The target is a GRAM domain-containing protein from Weeksellaceae.

Target sequence: MENFHTQSGGLILGAIRMTSPLAQIVIREDSLIINHSLFFKLVFTSEDIIDIIPNYDFFEKGVVIKHNKSKYNSKIIFRTFKPDKLIEEIKKTGFF

Starting binder sequence: GHLIIEKDGRVFEIEVDPKMLEAMELVKDVIKRSKSKEELAKGIRELLKEHPELRKDVRNVLFAYFLLKGLSFEEVEKRVDEIMNN

Co-folded model of the target and the binder:
Amino acid sequence: MENFHTQSGGLILGAIRMTSPLAQIVIREDSLIINHSLFFKLVFTSEDIIDIIPNYDFFEKGVVIKHNKSKYNSKIIFRTFKPDKLIEEIKKTGFF
Amino acid sequence: GHLIIEKDGRVFEIEVDPKMLEAMELVKDVIKRSKSKEELAKGIRELLKEHPELRKDVRNVLFAYFLLKGLSFEEVEKRVDEIMNN
Repeated sequence: MENFHTQSGGLILGAIRMTSPLAQIVIREDSLIINHSLFFKLVFTSEDIIDIIPNYDFFEKGVVIKHNKSKYNSKIIFRTFKPDKLIEEIKKTGFF
Repeated sequence: GHLIIEKDGRVFEIEVDPKMLEAMELVKDVIKRSKSKEELAKGIRELLKEHPELRKDVRNVLFAYFLLKGLSFEEVEKRVDEIMNN
């Protein structure tokens, strides 16, 4: 079964903080993309990902993307009020 | 909504209201079509003639855009001023 998931949210990217709904996450079986059409596009394959875990801290609530892609900042949190639901959707796509 | 960029001890912050969202879309279209610094500046100036009420918003979008491309605050100030004829 081929699944695709996308949703809007916010982003923490190093020293950059962006509130919902300015960032978009798009997940397919073979890729995870975090982007804003004007400002940035972060592209990950499964090989780039170390772990995808929830963060429940009030100011940084969301899904942490732990990765080894050296050209991107190591601190990446896709902000959402429902981190567990997003992780479930990511798993349904087969990406992670 | 907010966009906050911290760099070199300075903080750039913008509130993203409907006017700012409109400015983002309009600037995106100009950037996408521009193949040179002069085309970008011309396109932005034309945009501001049609949408003079968005001048502050367009300036802020350009500022954020160049900061996120890696330019220093000083470099961004110069680049944005050149584009907007300040």

All structures and binding outcomes described here are computed predictions, and none has been measured in an experiment.

## Round 1: Leu68

What does p.Leu68Gln do to the starting design, where this leucine in the binder's third helix rests against target Ile16 and Phe39?

The variant ranks lower, so the starting design remains the running best. No reliable bound structure emerges. A polar amide is probably a poor partner for those two nonpolar target side chains.

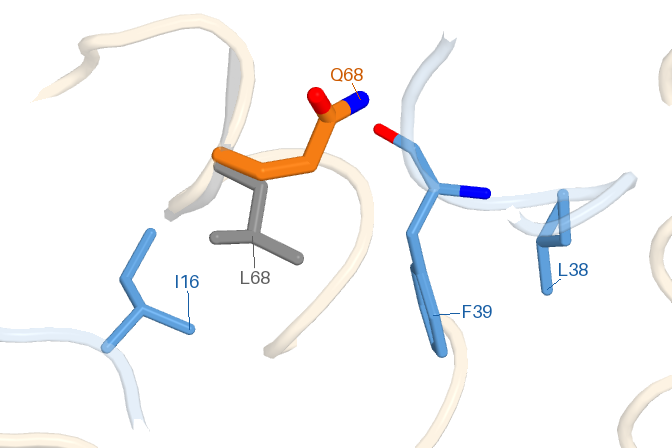
The substitution p.Leu68Gln is laid onto the earlier pose near target Ile16, Leu38 and Phe39, with the old side chain gray, the new one orange and target residues blue. Dashes in these pictures mark polar contacts in a single prediction; the discussion ignores those that don't recur across predictions.

## Round 2: Met24 and Ala64

Binder Met24 in the first helix and Ala64 in the third both touch target Phe39. How does p.Met24Arg/p.Ala64Leu fare?

The predicted effect is strongly negative, and the pair is dropped. The binder cannot be placed with confidence. Arginine may bring charge into a nonpolar contact, or leucine may crowd a space that fits alanine, but the effects cannot be separated.

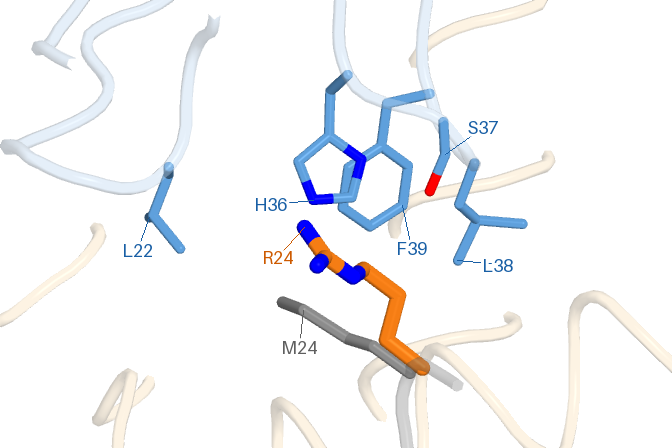
The substitution p.Met24Arg is overlaid on the earlier pose beside target Leu22 and His36 to Phe39.

## Round 3: Leu68

What happens with p.Leu68Ile, which replaces the binder leucine lying against target Ile16 and Phe39 with its isomer?

This design ranks higher and becomes the running best. Ile68 touches the same two target residues, so the contacts alone do not explain the gain. Branching closer to the backbone may give a better fit while keeping the site nonpolar.

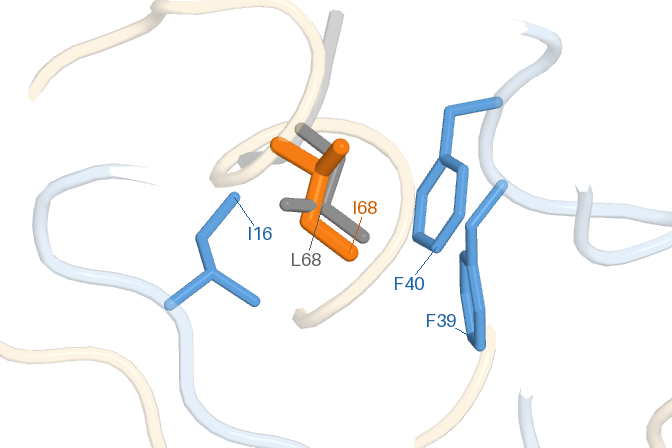
The substitution p.Leu68Ile is shown with target Ile16, Phe39 and Phe40.

## Round 4: Glu6 and Met24

In the running best, Glu6 on the binder's first strand forms a backbone hydrogen bond with target Ala15 and a salt bridge with target Arg17. Binder Met24 lies against target Leu38 and Phe39. What follows from p.Glu6Gln/p.Met24Ile?

It ranks far lower and is set aside. Gln6 keeps the backbone bond but loses the salt bridge, while Ile24 reaches Leu38 but no longer Phe39. Either loss could matter, and isoleucine plausibly lacks the reach of the long, flexible methionine.

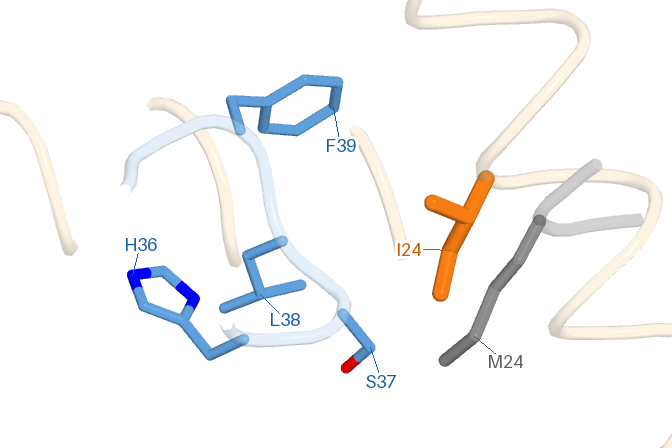
The substitution p.Met24Ile appears beside target His36, Ser37, Leu38 and Phe39.

## Round 5: Ile31 and Val61

Binder Ile31 in the first helix grazes target Leu38, and binder Val61 in the third brushes target Leu38 and Phe39. Does p.Ile31Gln/p.Val61Ala make a difference?

Its predicted effect is negative, and the running best stands. Gln31 has no lasting target contact, while Ala61 retains the faint ones. Both substitutions reduce nonpolar surface, which may loosen the rim of the interface or the binder's own packing.

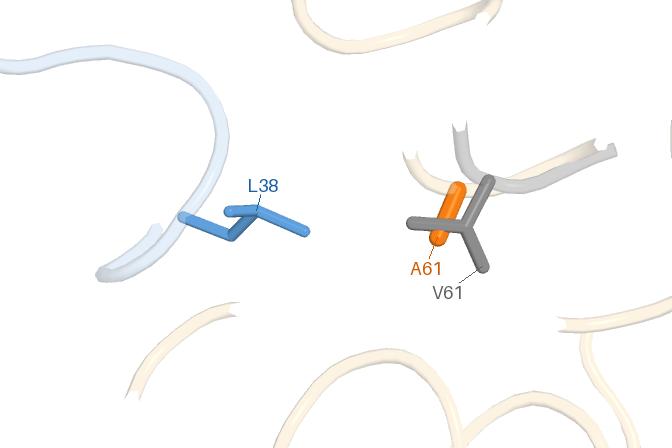
The substitution p.Val61Ala is drawn next to target Leu38.

## Round 6: Ile5 and Met24

How does the design respond to p.Ile5Thr/p.Met24Lys? Ile5, on the binder's first strand, lightly touches target Ala15 and Ile16, and binder Met24 meets target Leu38 and Phe39.

The pair ranks far lower and is discarded. There is no dependable pose to inspect. Both substitutions put polar groups beside nonpolar target residues, a likely cost that cannot be assigned to either one alone.

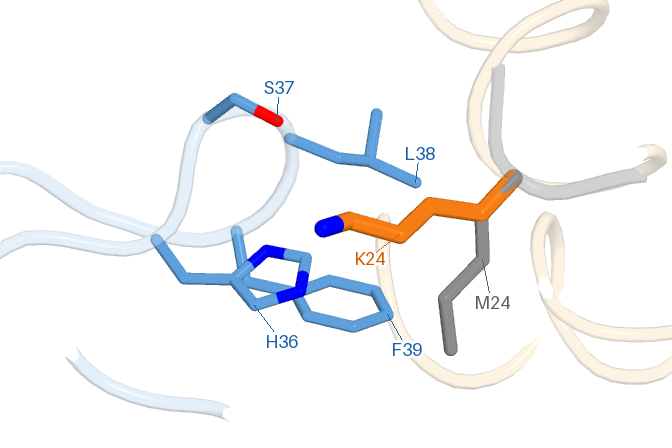
The substitution p.Met24Lys is laid onto the earlier pose near target His36 to Phe39.

## Round 7: Glu6 and Ile68

Binder Glu6 bonds to the backbone of target Ala15 and pairs with the charge of target Arg17, while binder Ile68 contacts target Ile16 and Phe39. Where does p.Glu6Leu/p.Ile68Val rank?

It ranks lower, so Glu6 and Ile68 stay. Leu6 preserves the backbone bond without the salt bridge, and Val68 keeps both nonpolar partners. The missing charge pair, the smaller volume of valine, or both may be responsible.

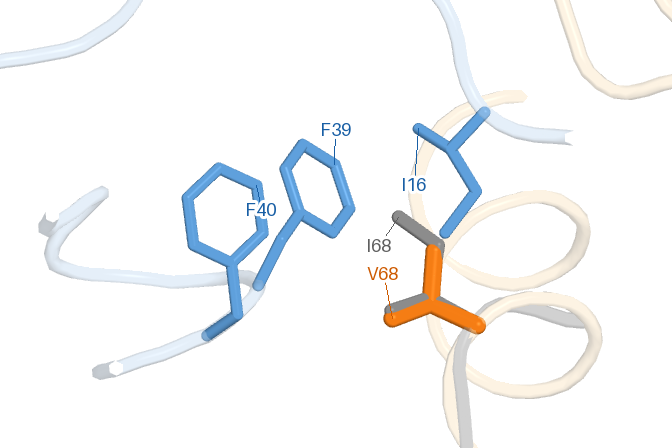
The substitution p.Ile68Val is shown among target Ile16, Phe39 and Phe40.

## Round 8: Leu3

Leu3, on the binder's first strand, sits against target Met18 and Phe39. What does p.Leu3Pro bring?

The predicted effect is large and negative, and leucine is retained. The binder shifts, leaving Pro3 against target Pro21 and Leu22. Binder His2 loses its hydrogen bonds to target Thr19, and binder Ile4 switches its backbone pairing from target Arg17 to Thr19. Proline restricts the backbone and lacks an amide hydrogen, so it probably disrupts the original alignment of the strands.

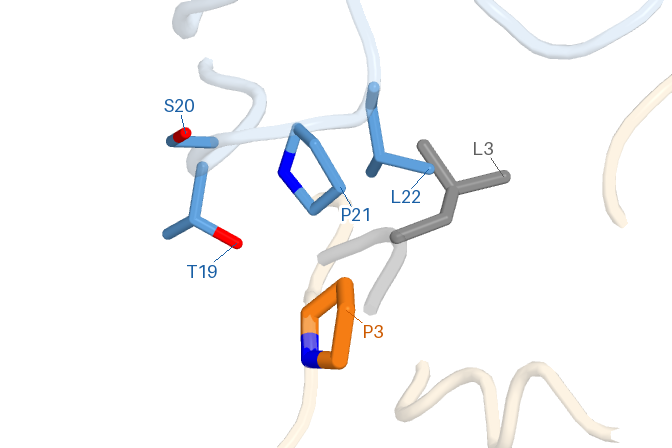
The substitution p.Leu3Pro is shown near target Thr19 to Leu22, with the old binder laid onto the new pose.

## Round 9: Leu3 and Tyr65

What is the effect of p.Leu3Gln/p.Tyr65His? Binder Leu3 contacts target Met18 and Phe39, and Tyr65 in the binder's third helix leans on target Leu38 and Phe39.

The variant ranks far lower and is not kept. Its placement on the target is uncertain. Both replacements are more polar, which may weaken the nonpolar enclosure of Phe39.

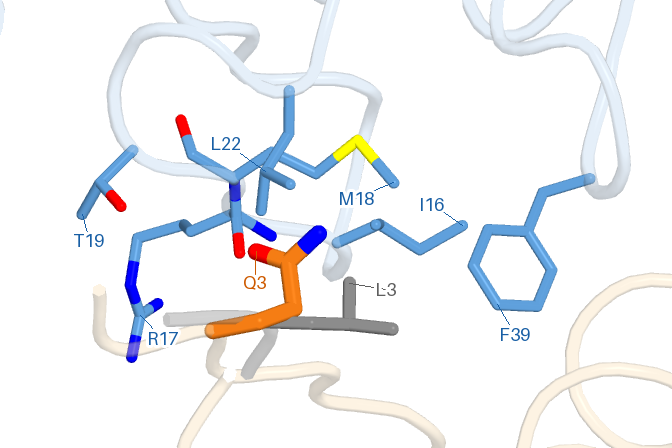
The substitution p.Leu3Gln is overlaid on the earlier pose with target Ile16 to Thr19, Leu22 and Phe39.

## Round 10: Ile5

Binder Ile5 makes only glancing contact with target Ala15 and Ile16 in the running best. How does p.Ile5Lys compare?

It ranks far lower, leaving the running best unchanged. No trustworthy pose is predicted. Despite the light contact, this site may be too nonpolar for a charge, or isoleucine may be needed to support the binder's fold.

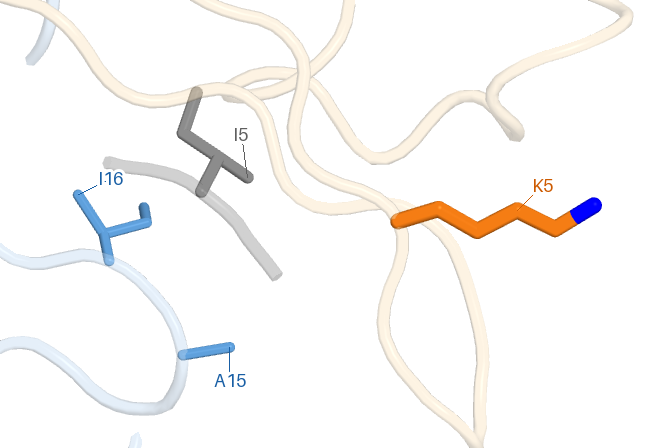
The substitution p.Ile5Lys is laid onto the earlier pose beside target Ala15 and Ile16.

## Round 11: His2 and Arg33

His2, on the binder's first strand, hydrogen-bonds through its backbone to target Thr19. Arg33, in the binder's first helix, has no persistent target contact. What comes of p.His2Asp/p.Arg33Ser?

The predicted effect is strongly positive, and both substitutions enter the running best. Asp2 keeps the backbone bonds and adds a side-chain hydrogen bond to Thr19, while Ser33 still has no steady partner on the target. A short carboxylate is a good hydrogen-bond acceptor, making the added bond a plausible reason, although a contribution from Ser33 cannot be excluded.

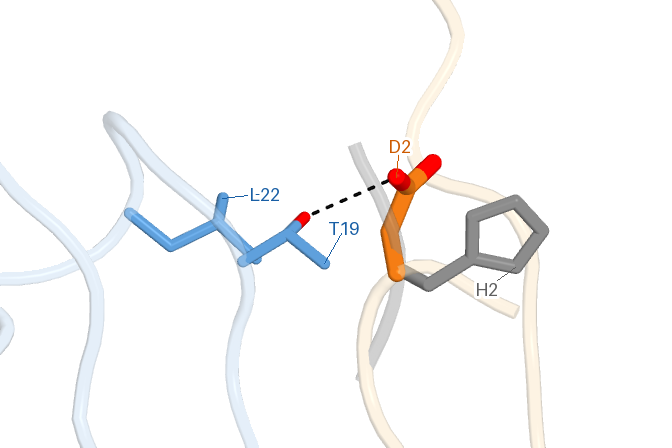
The substitution p.His2Asp appears with target Thr19 and Leu22.

## Round 12: Leu3 and Glu13

How does p.Leu3Ile/p.Glu13Asp fare? Binder Leu3 touches target Met18 and Phe39, whereas Glu13, on the binder's second strand, makes no regular contact with the target.

The pair ranks higher and is carried forward. Ile3 keeps both partners and adds target Leu22, while Asp13 stays out of steady contact. Elsewhere, binder Lys28 gains a hydrogen bond to target Ser37, and binder Asp2 loses one made by its backbone to target Thr19. Isoleucine suits strands and may fill this nonpolar patch better, but neither substitution is tested alone.

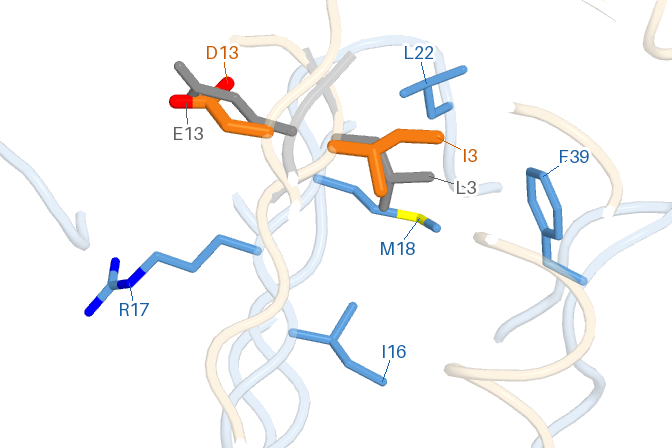
The pair p.Leu3Ile/p.Glu13Asp is shown with target Ile16, Arg17, Met18, Leu22 and Phe39.

## Round 13: Glu6 and Lys28

Binder Glu6 now shows only its backbone bond to target Ala15. Lys28, in the binder's first helix, hydrogen-bonds to target Ser37 and lies along Ser37 and Leu38. What does p.Glu6Val/p.Lys28Trp do?

This variant ranks far lower and is dropped. Val6 holds the backbone bond, and Trp28 touches Ser37 and Leu38 without the hydrogen bond. A bulky ring may suit this target loop less well than a flexible amine, though valine could also contribute.

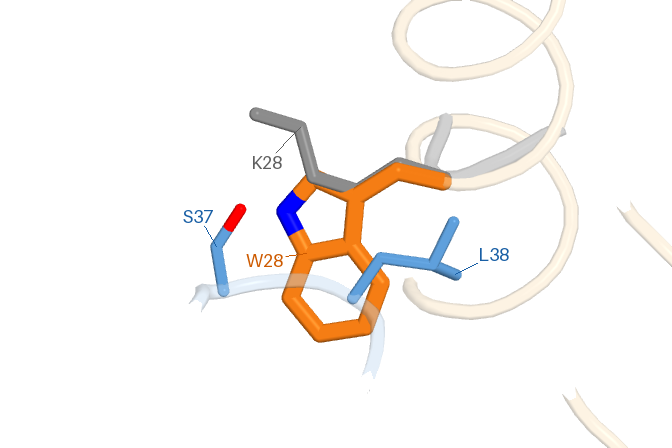
The substitution p.Lys28Trp is drawn beside target Ser37 and Leu38.

## Round 14: Ile5 and Glu6

Binder Ile5 now rests on target Ile16, and binder Glu6 pairs with the backbone of target Ala15. Where does p.Ile5Phe/p.Glu6Gln land?

It ranks about the same, so the running best is not replaced. Phe5 contacts both Ala15 and Ile16, and binder Ile68 gains target Phe40, but Gln6 loses the backbone bond and only skims Ala15. Extra packing may offset that loss. Position 5 appears to have room for a larger nonpolar group.

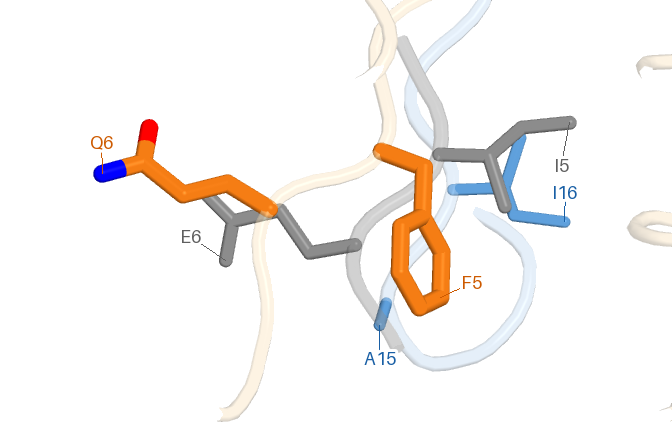
The pair p.Ile5Phe/p.Glu6Gln appears next to target Ala15 and Ile16.

## Round 15: Asp2 and Lys28

What happens with p.Asp2Ser/p.Lys28Arg? Binder Asp2 bonds to target Thr19 through both backbone and side chain. Binder Lys28 bonds to target Ser37 and touches Ser37 and Leu38.

The predicted effect is negative, and neither substitution is kept. Arg28 reproduces the contacts of lysine, but Ser2 bonds to Thr19 through its backbone alone. The lost side-chain bond is a likely cause, in line with round 11, although this pair does not isolate it.

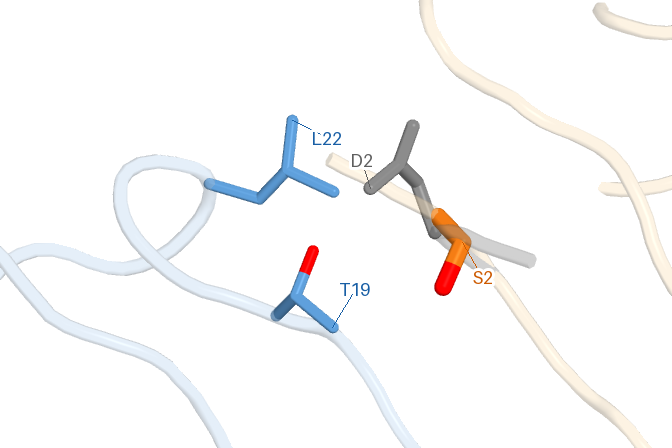
The substitution p.Asp2Ser is shown near target Thr19 and Leu22.

## Round 16: Glu6 and Tyr65

Binder Glu6 holds the backbone of target Ala15, and binder Tyr65 covers target Leu38 and Phe39. How does p.Glu6Met/p.Tyr65Arg compare?

It ranks far lower, and the running best holds. Met6 keeps the backbone bond and touches target Arg17. Arg65 hydrogen-bonds to the backbone of Leu38 and Phe39, but lies against only Phe39. Binder Asp2 trades its side-chain bond to target Thr19 for simple contact, binder Lys28 redirects its bond to the backbone of target Ser37, and binder Leu67 reaches target Ile16. These new contacts apparently fail to make up for the lost aromatic packing and rearranged bonds.

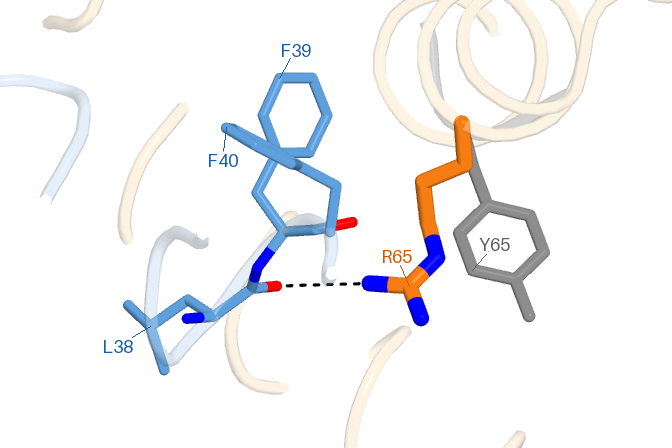
The substitution p.Tyr65Arg is shown with target Leu38, Phe39 and Phe40, with the old binder laid onto the new pose.

## Round 17: Ile3

Binder Ile3 sits among target Met18, Leu22 and Phe39. What does p.Ile3Thr change?

The predicted effect is strongly negative, so isoleucine stays. No convincing bound arrangement is found. Threonine branches as isoleucine does but is smaller and carries a hydroxyl, which suggests that this site needs nonpolar bulk beyond a shape suited to strands.

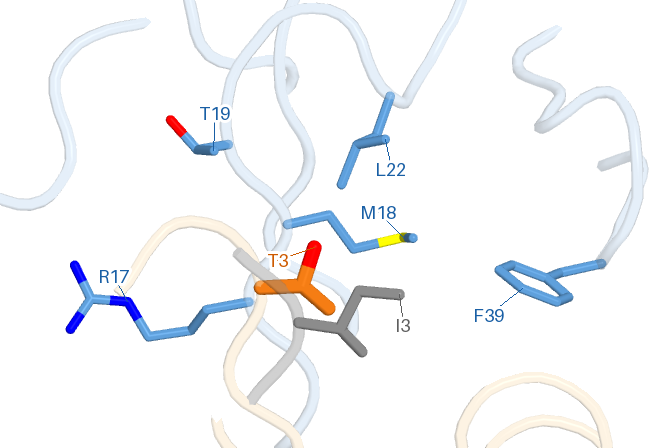
The substitution p.Ile3Thr is drawn with target Arg17, Met18, Thr19, Leu22 and Phe39.

## Round 18: Val16

Val16, in a binder loop, touches target Leu22. What is the result of p.Val16Lys?

The design ranks far lower and is not adopted. Its pose is too uncertain to assign contacts. A long, charged side chain probably fits poorly against leucine, and it may also disturb the binder's own packing.

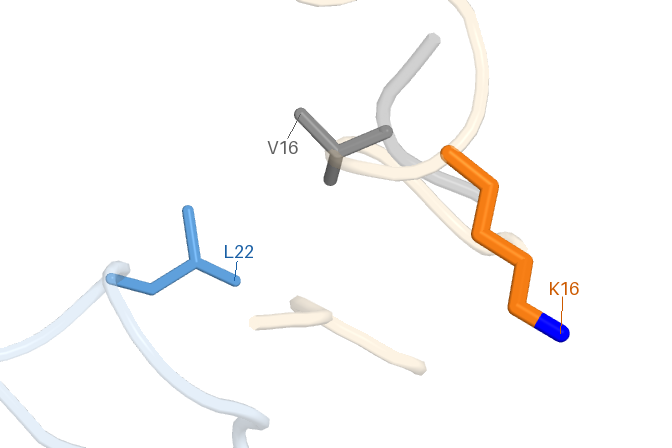
The substitution p.Val16Lys is overlaid on the earlier pose beside target Leu22.

## What this target wants from a binder

The best design overall comes from round 12 and carries p.His2Asp/p.Leu3Ile/p.Glu13Asp/p.Arg33Ser/p.Leu68Ile. It ranks far higher than the start, and its interface is predicted with confidence.

Final binder sequence: GDIIIEKDGRVFDIEVDPKMLEAMELVKDVIKSSKSKEELAKGIRELLKEHPELRKDVRNVLFAYFLIKGLSFEEVEKRVDEIMNN

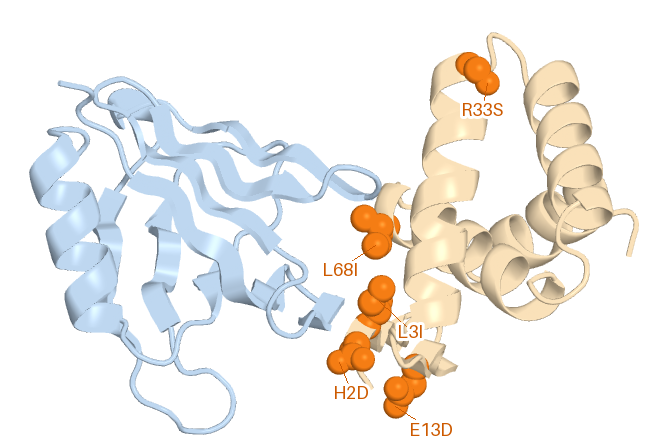
The whole final complex shows the target in pale blue and the binder in pale orange, with side chains that differ from the start as orange spheres.

The predictions favor a binder strand paired with the target backbone, joining binder positions 2, 4 and 6 to target Thr19, Arg17 and Ala15. Side-chain hydrogen bonds supplement it, from binder Asp2 to target Thr19 and from binder Lys28 to target Ser37. Glutamate remains at position 6, though its replacements are tested only in pairs.

They also favor nonpolar side chains around target Phe39 and its neighbors Ile16, Met18, Leu22 and Leu38. On the binder, that means isoleucine at 3 and 68, a long methionine at 24, a small alanine at 64, an aromatic tyrosine at 65, valine at 16, and isoleucine or perhaps phenylalanine at 5. Among the retained substitutions, only p.Leu68Ile shows its predicted benefit in isolation.

The predictions argue against proline at binder position 3 and against polar or charged replacements at 3, 5, 16 and 68. Paired substitutions suggest the same caution about polarity at 24 and 65, even when the new side chain offers extra hydrogen bonds.